Minibinder design against Legionella VirK

The target was the VirK protein from Legionella.

Target sequence: MRTATGLAAALLALSAEASDLSSFAEVAEAVKEGKALSFVTALNACESDIPSADITTAITPNAVMLVNGSKVTASDRHFTLNDPSLPGEAVFGYSKFELQASGTATVKITLLRAADYSKIREFQMRCELGKGFKVFAK

Starting minibinder: MIRVRFIGDESQDLDEVVDDLIEQLGKSDISRDPAFNVLLEFADLFADSDADDVLRPNLGLSEEQARRLIAALRSQDSPAAEFLARQIARALEQ

Predicted starting complex, target first:
């Protein structure tokens, strides 16, 4: 039998309505409309005080603010036992996102011990909207 | 998951939001509550140097309301609540 069977192209409906928001104005409007925002950060495409790595994160914070029409901020806390720097230890990662009207984004990450919320370490990345930092509305 | 947004130029009544948060803190453990991130954003909003009008009348967040939030958090006697209380307290000191 020949290999002509892979033909059923599932033209998956392209729920690809989720193109990234390419300007601050689009992001701000999505906040005003109450849309859920996914923040996608490519570590290798940002300036940071940590070693670069081929890591991309996607976080959908449940708390988002538009401040004075000029800045979008968001916070997220996630739990893990598998942080590469602290394998097996229960840790919260606290991510703080700030997107300026200029399109400059900062992502600050604080690692906290889950047992007592003591700070383990903190680091920061600076990215540009549409490059190392992308926002999708749903 | 509950999505929360705050728009600093047309927010409804931040005073009501603070009162609801305090009431909720009397009823549920903040360490398991989606409101955890909301309280982090409030602490950061108060401390944000670019939000120099955080105490504007239309935002409603006052030093008195921040102290009420701190007291409500500390009544839970948990590491998560104490962490949040410390974030708010640091914002007041700045």
């Amino acid at each position: 039998m020949r290999t002509a069977t892979g033909l059923a192209a599932a033209l998956l409906a392209l729920s690809a309505e989720a193109s990234d928001l390419s300007s601050f104005a689009e992001v701000a409007e999505a906040v005003k409309e109450g849309k859920a925002l996914s923040f996608v950060t490519a570590l290798n495409a940002c300036e940071s005080d940590i070693p670069s790595a081929d890591i991309t994160t996607a976080i959908t914070p449940n708390a988002v603010m538009l401040v004075n029409g000029s800045k979008v901020t968001a916070s997220d806390r996630h739990f893990t036992l598998n942080d590469p720097s602290l394998p097996g230890e229960a840790v919260f990662g606290y991510s703080k996102f700030e997107l300026q009207a200029s399109g400059t984004a900062t992502v600050k990450i604080t690692l906290l011990r889950a047992a007592d919320y003591s700070k383990i370490r903190e680091f920061q990345m600076r990215c540009e909207l549409g490059k190392g930092f992308k926002v999708f509305a749903k | 998951m509950i999505r929360v947004r705050f728009i600093g130029d047309e927010s409804q009544d931040l005073d009501e939001v603070v009162d609801d948060l305090i009431e909720q803190l009397g009823k549920s453990d903040i360490s398991r509550d989606p409101a955890f991130n909301v309280l982090l954003e409030f602490a950061d909003l108060f401390a944000d140097s670019d939000a120099d009008d955080v105490l504007r009348p239309n935002l409603g967040l006052s030093e008195e309301q921040a102290r009420r939030l701190i007291a409500a958090l500390r009544s839970q006697d948990s590491p998560a609540a104490e962490f949040l209380a410390r974030q708010i307290a640091r914002a007041l000191e700045q």

All structures and binding changes described here were predicted by computation, not observed in experiments.

The first candidate swapped the binder's Asn37 to Ala and Glu41 to Lys, and was predicted to be strongly affinity-reducing. Asn37 had hydrogen-bonded to the target's Asn62, while Glu41, on the same helix, bonded to VirK's Thr73 and Ser75 and formed a salt bridge with Lys96. No reliable pose emerged, plausibly because Ala cannot make side-chain hydrogen bonds and Lys would repel Lys96.

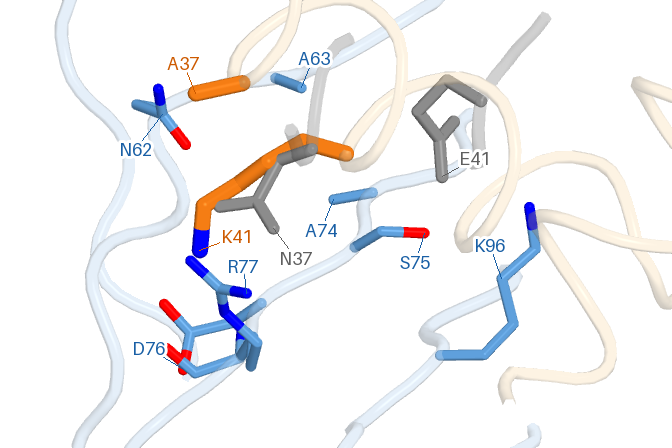
Asn37 to Ala and Glu41 to Lys overlaid on the earlier pose near VirK's Asn62, Ser75 and Lys96, with old side chains gray, new ones orange and target residues blue. Here and below, any dashes link polar atoms that lie close in one sampled model; a bond that most other predictions lack is treated as absent in the text.

Relative to the incumbent, still the starting design, Arg3 to Lys with Ile30 to Gln seemed to disfavor the modelled complex. These loop residues had rested against the target's Ala36 and grazed its Arg77, respectively. The new pose was uncertain, and such light contacts explained little.

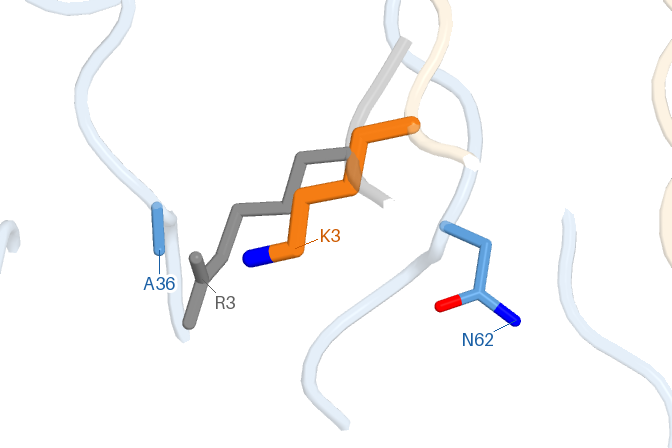
Arg3 to Lys near VirK's Ala36 and Asn62.

The predicted consequence of Ile7 to Glu, Pro34 to Glu, Asp44 to Ser and Leu45 to Ile was greatly weakened binding. The swaps touched a strand contact with VirK's Lys32, a backbone bond to Asn62, a salt bridge to Lys96 and hydrophobic contact with Met65 and Val67. Without a dependable pose, no single cause could be identified.

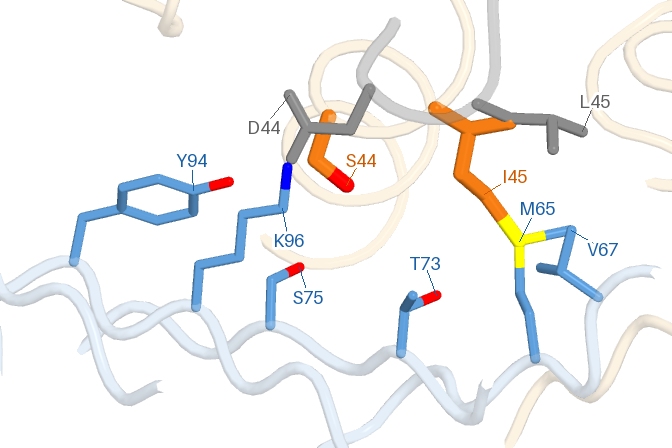
Asp44 to Ser and Leu45 to Ile near VirK's Met65, Val67 and Lys96.

The computed call for Val4 to Ser with Phe36 to Gln was a loss. Val4's backbone had bonded to the target's Asn62, and Phe36 had lain against its Arg77 and Tyr117. The candidate could not be placed confidently. Ser favors strands less than Val, and Gln lacks an aromatic face, so either may have contributed.

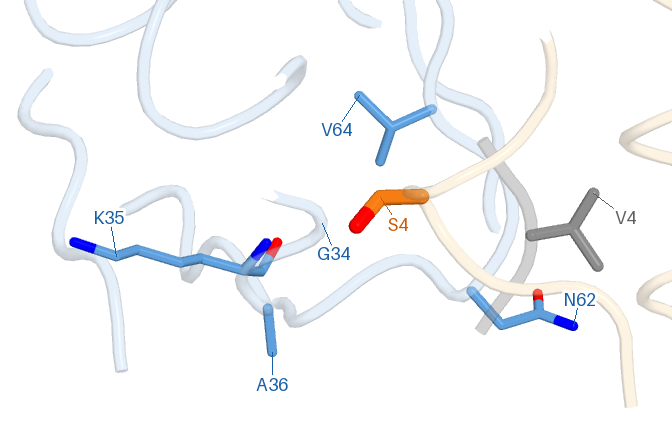
Val4 to Ser overlaid on the earlier pose near VirK's Asn62 and Val64.

In predicted binding, Glu41 to Ser with Leu45 to Ile was neither a gain nor a loss, and was not retained. Ser41 kept only the hydrogen bond to the backbone of VirK's Ser75, and both salt bridges to Lys96 disappeared. Ile45 held Met65 and Val67 and reached Thr73, while the binder's Asp44 found Ser75. These additions may have compensated.

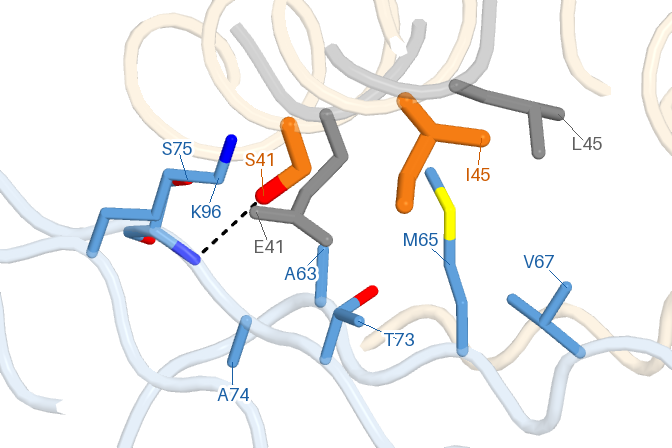
Glu41 to Ser and Leu45 to Ile near VirK's Met65, Thr73, Ser75 and Lys96.

Next came Gly8 to Ile, Leu40 to Lys, Glu82 to Arg and Phe83 to Tyr, and predicted binding improved greatly. Ile8 kept the backbone bond to VirK's Leu66, added one to Asn68 and settled against Met65. Lys40 still met the target's Tyr94, Tyr83 still met Leu112 and Tyr117, and Arg82 made no lasting contact. Replacing flexible Gly with strand-favoring Ile was a plausible cause, though it was never isolated. This candidate became the incumbent.

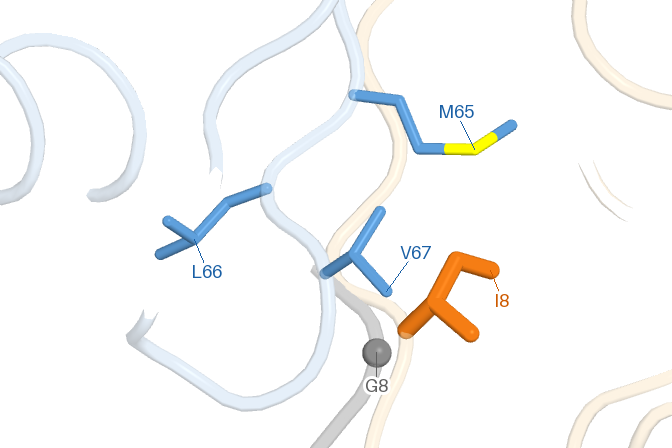
Gly8 to Ile beside VirK's Met65, Leu66 and Val67.

Glu41 to Tyr with Arg56 to Tyr was classed as strongly affinity-reducing in the model. No convincing pose remained. Arg56 had made no stable target contact, so suspicion fell on a bulky ring crowding Glu41's polar site by VirK's Thr73 and Ser75, although the binder's own fold could also have suffered.

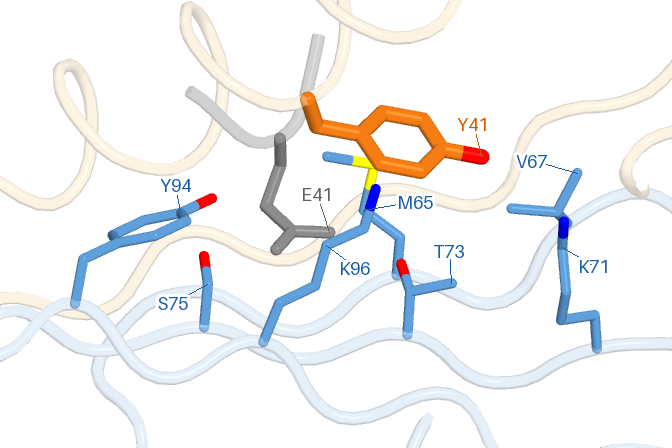
Glu41 to Tyr near VirK's Thr73, Ser75 and Lys96.

Arg56 to Leu with Ala80 to Ser seemed to strongly disfavor the predicted complex. Ala80, in the binder's fourth helix, had sat against the target's Tyr117, where a hydroxyl might fit poorly. The pose was unresolved, however, and a structural role for the Arg56 loop remained possible.

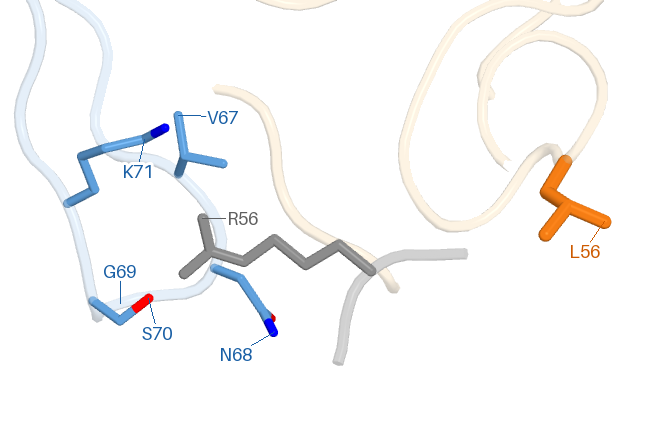
Arg56 to Leu overlaid on the earlier pose near VirK's Asn68 and Lys71.

The expected consequence of Leu55 to Ser with Ala80 to Gln was much weaker binding. Leu55 had only brushed VirK's Asn68, and again no trustworthy pose emerged. Another polar replacement for Ala80 suggested that Tyr117 prefers a small nonpolar neighbor, though losing Leu55 might have loosened the binder itself.

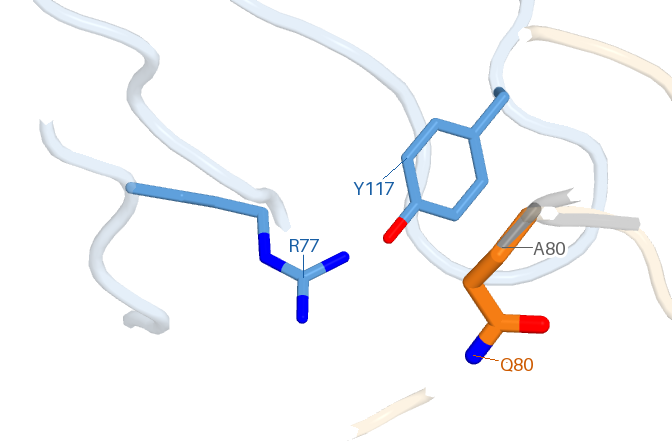
Ala80 to Gln near VirK's Arg77 and Tyr117.

For Ile7 to Asn with Asp9 to Asn, the computed call was a large loss. Ile7 had nestled against the target's Val31, Lys32 and Leu66, whereas Asp9 merely skimmed Asn68. The placement was uncertain, but Asn, like the earlier Glu, probably suited that largely hydrophobic patch poorly.

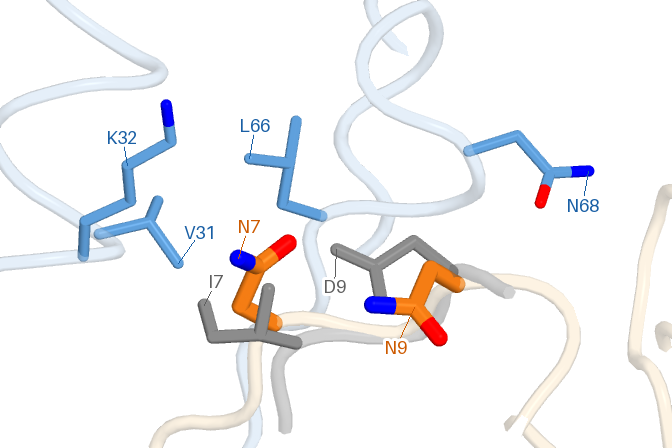
Ile7 to Asn and Asp9 to Asn near VirK's Val31, Lys32, Leu66 and Asn68.

Arg5 to Val with Gln12 to Thr was a predicted improvement and became the incumbent. Arg5 had bonded to the backbone of VirK's Val31 and touched Gly34 and Val64. Val5 only grazed Val31 and Val64, and position 12 stayed off the interface. The contacts did not explain the gain, though Val may have steadied the binder's strand.

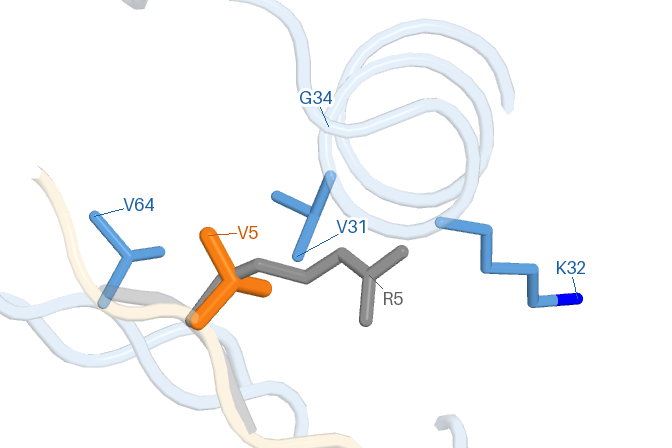
Arg5 to Val near VirK's Val31, Gly34 and Val64.

With Asp9 to Ala and Phe42 to Glu, modelled binding worsened sharply. Phe42, in the second helix, had leaned on the target's Met65, and Asp9 had scarcely reached Asn68. No firm pose was found. A charge replacing a hydrophobic ring was the likelier culprit.

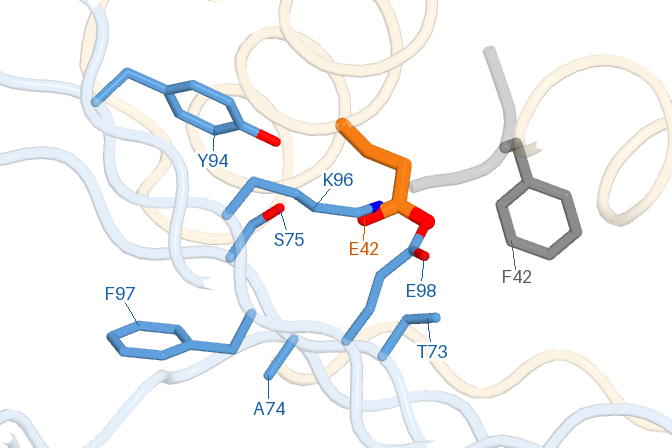
Phe42 to Glu overlaid on the earlier pose, with VirK's Thr73, Tyr94 and Lys96.

Asn37 to Asp with Val38 to Leu was predicted to be strongly affinity-reducing. Asp37 kept the bond to VirK's Asn62 and added bonds to Ser75 and Arg77, while Leu38, like Val, hardly met Ala63. The binder's Glu41 lost its bond to the Ser75 backbone. The contacts offered little explanation, though a new negative charge beside the target's Asp76 may have been costly.

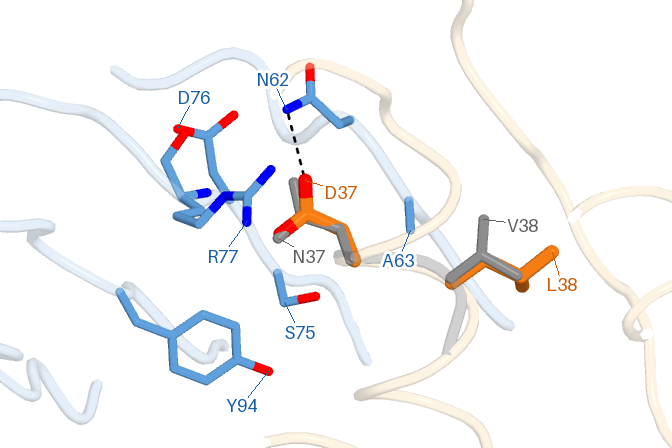
Asn37 to Asp and Val38 to Leu near VirK's Asn62, Ala63 and Asp76.

Against the incumbent, Phe6 to Gln with Phe42 to Leu appeared to strongly disfavor the modelled complex. Gln6 kept the backbone bonds to the target's Val64 and Leu66, but both positions lost contact with Met65. Strand pairing apparently needed hydrophobic cover as well.

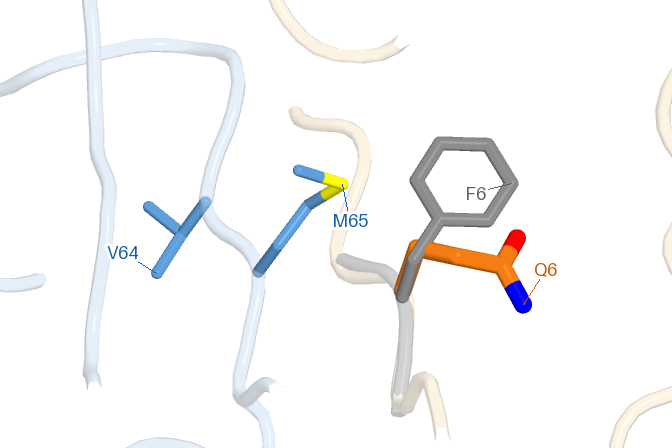
Phe6 to Gln beside VirK's Val64 and Met65.

The predicted consequence of Phe36 to Ile with Tyr83 to Asp was weakened binding. Ile36 kept VirK's Arg77 but lost Tyr94 and Tyr117, while Asp83 kept Tyr117 but lost Leu112. The smaller side chains probably left this aromatic-rich surface underfilled.

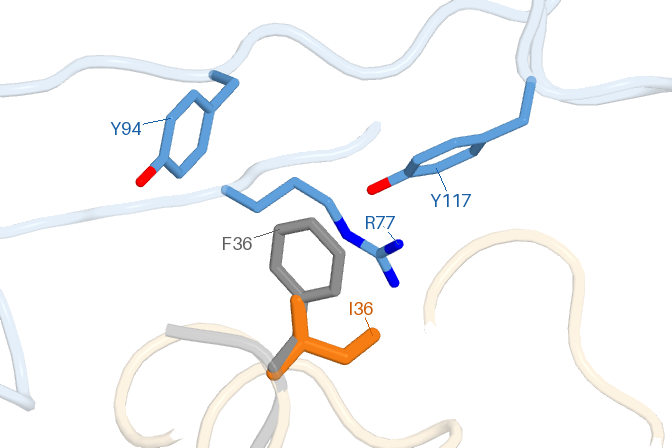
Phe36 to Ile near VirK's Arg77, Tyr94 and Tyr117.

The computed call for Ile2 to Glu with Leu25 to Ile was a gain, making it the incumbent. Position 2 still only brushed the target's Asn62, and position 25, in the first helix, made no consistent contact. The binder's Arg3 gained a bond to the backbone of VirK's Lys35, so any benefit was probably indirect.

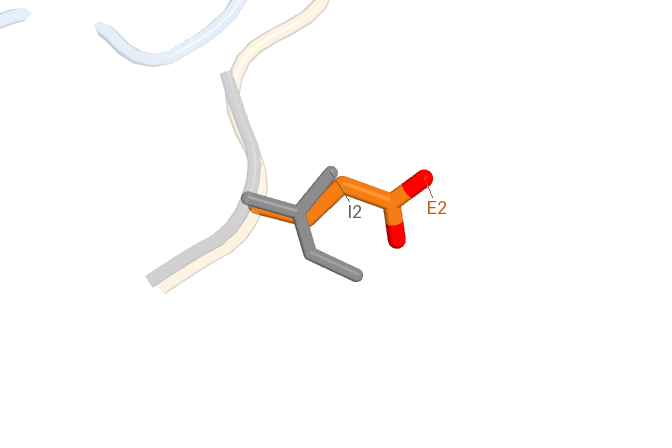
Ile2 to Glu, with no target residue close enough to draw.

In predicted binding, Phe36 to Tyr with Asp50 to Asn was a large step backward. Tyr36 retained VirK's Arg77, Tyr94 and Tyr117, and neither residue at position 50 engaged the target steadily. Elsewhere, the binder's Arg3 lost its bonds to the Gly34 and Lys35 backbone. The added hydroxyl may have shifted the fit, but the local contacts did not show why.

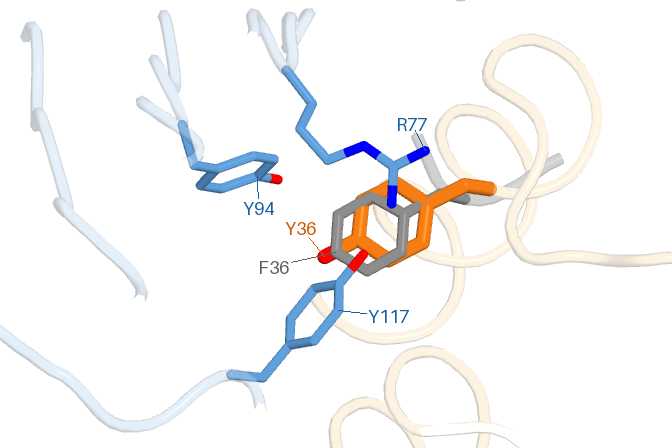
Phe36 to Tyr near VirK's Arg77, Tyr94 and Tyr117.

With Glu2 to Trp and Glu41 to Val, modelled binding worsened. Trp2 gained a backbone bond to the target's Asn62. Val41 touched Ala63, Met65, Ala74 and Ser75 but gave up Glu's hydrogen bonds and salt bridge. Since Ser had been tolerated here, losing all polar bonding may have mattered more than losing the charge.

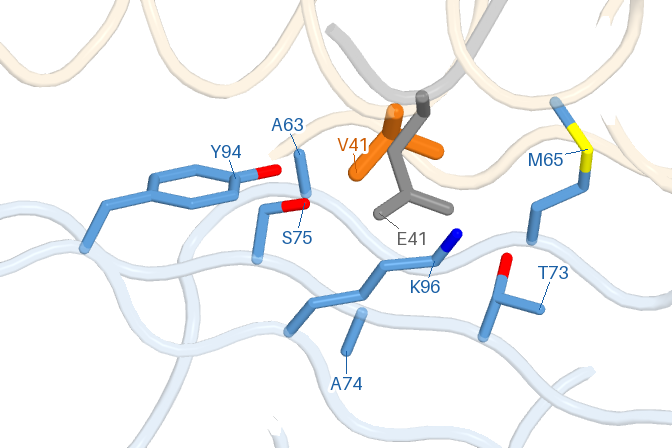
Glu41 to Val near VirK's Met65, Thr73, Ser75 and Lys96.

Arg3 to Gln with Arg86 to Met was predicted to be affinity-neutral and was not kept. Gln3 traded bonds to the backbone of VirK's Gly34 and Lys35 for bonds to that of Leu37 and Pro61, apparently an even exchange. Met86 lost Arg's faint contact with the target's Asp116 and Tyr117.

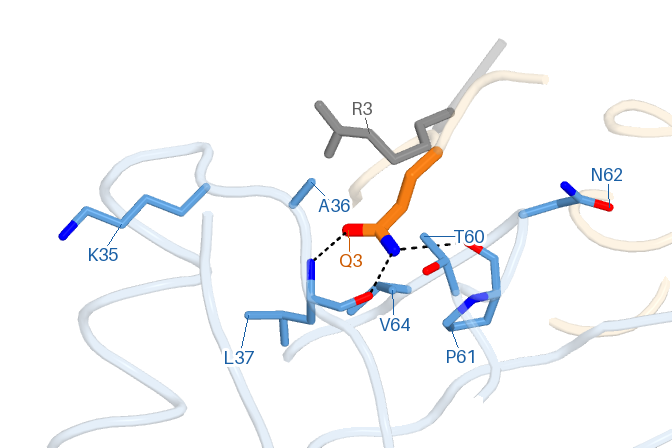
Arg3 to Gln near VirK's Lys35, Leu37 and Pro61.

The best design carried Ile2 to Glu, Arg5 to Val, Gly8 to Ile, Gln12 to Thr, Leu25 to Ile, Leu40 to Lys, Glu82 to Arg and Phe83 to Tyr. It was predicted to bind far better than the start, with a confidently modelled interface.

Final sequence: MERVVFIIDESTDLDEVVDDLIEQIGKSDISRDPAFNVLKEFADLFADSDADDVLRPNLGLSEEQARRLIAALRSQDSPAARYLARQIARALEQ

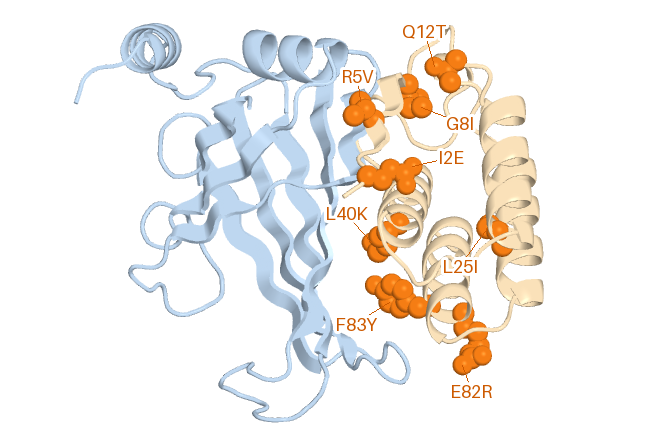
The final complex, with VirK pale blue, the binder pale orange and side chains that differ from the start as orange spheres.

Because swaps always came in groups, preferences at single positions remain inferences. The predictions favor a binder strand, at positions 4 to 8, paired with VirK's backbone from Asn62 to Asn68. They favor hydrophobic Ile7 against the target's Lys32 and Leu66, and Phe6, Ile8, Phe42 and Leu45 around its Met65. Near VirK's Tyr117, they favor Phe at binder position 36, a small Ala at 80 and an aromatic ring at 83. Between these patches, they favor neutral Asn37 bonding to the target's Asn62 and a hydrogen-bonding residue at 41 facing its Ser75, either Glu or, alongside Ile45, Ser.

The predictions argue against Lys, Tyr or Val at binder position 41, polar residues at 6, 7 or 80, and replacing Phe36 or Phe42. Asp9 and Arg56 also deserve caution despite making little or no target contact, since every candidate that changed them was predicted to bind far worse.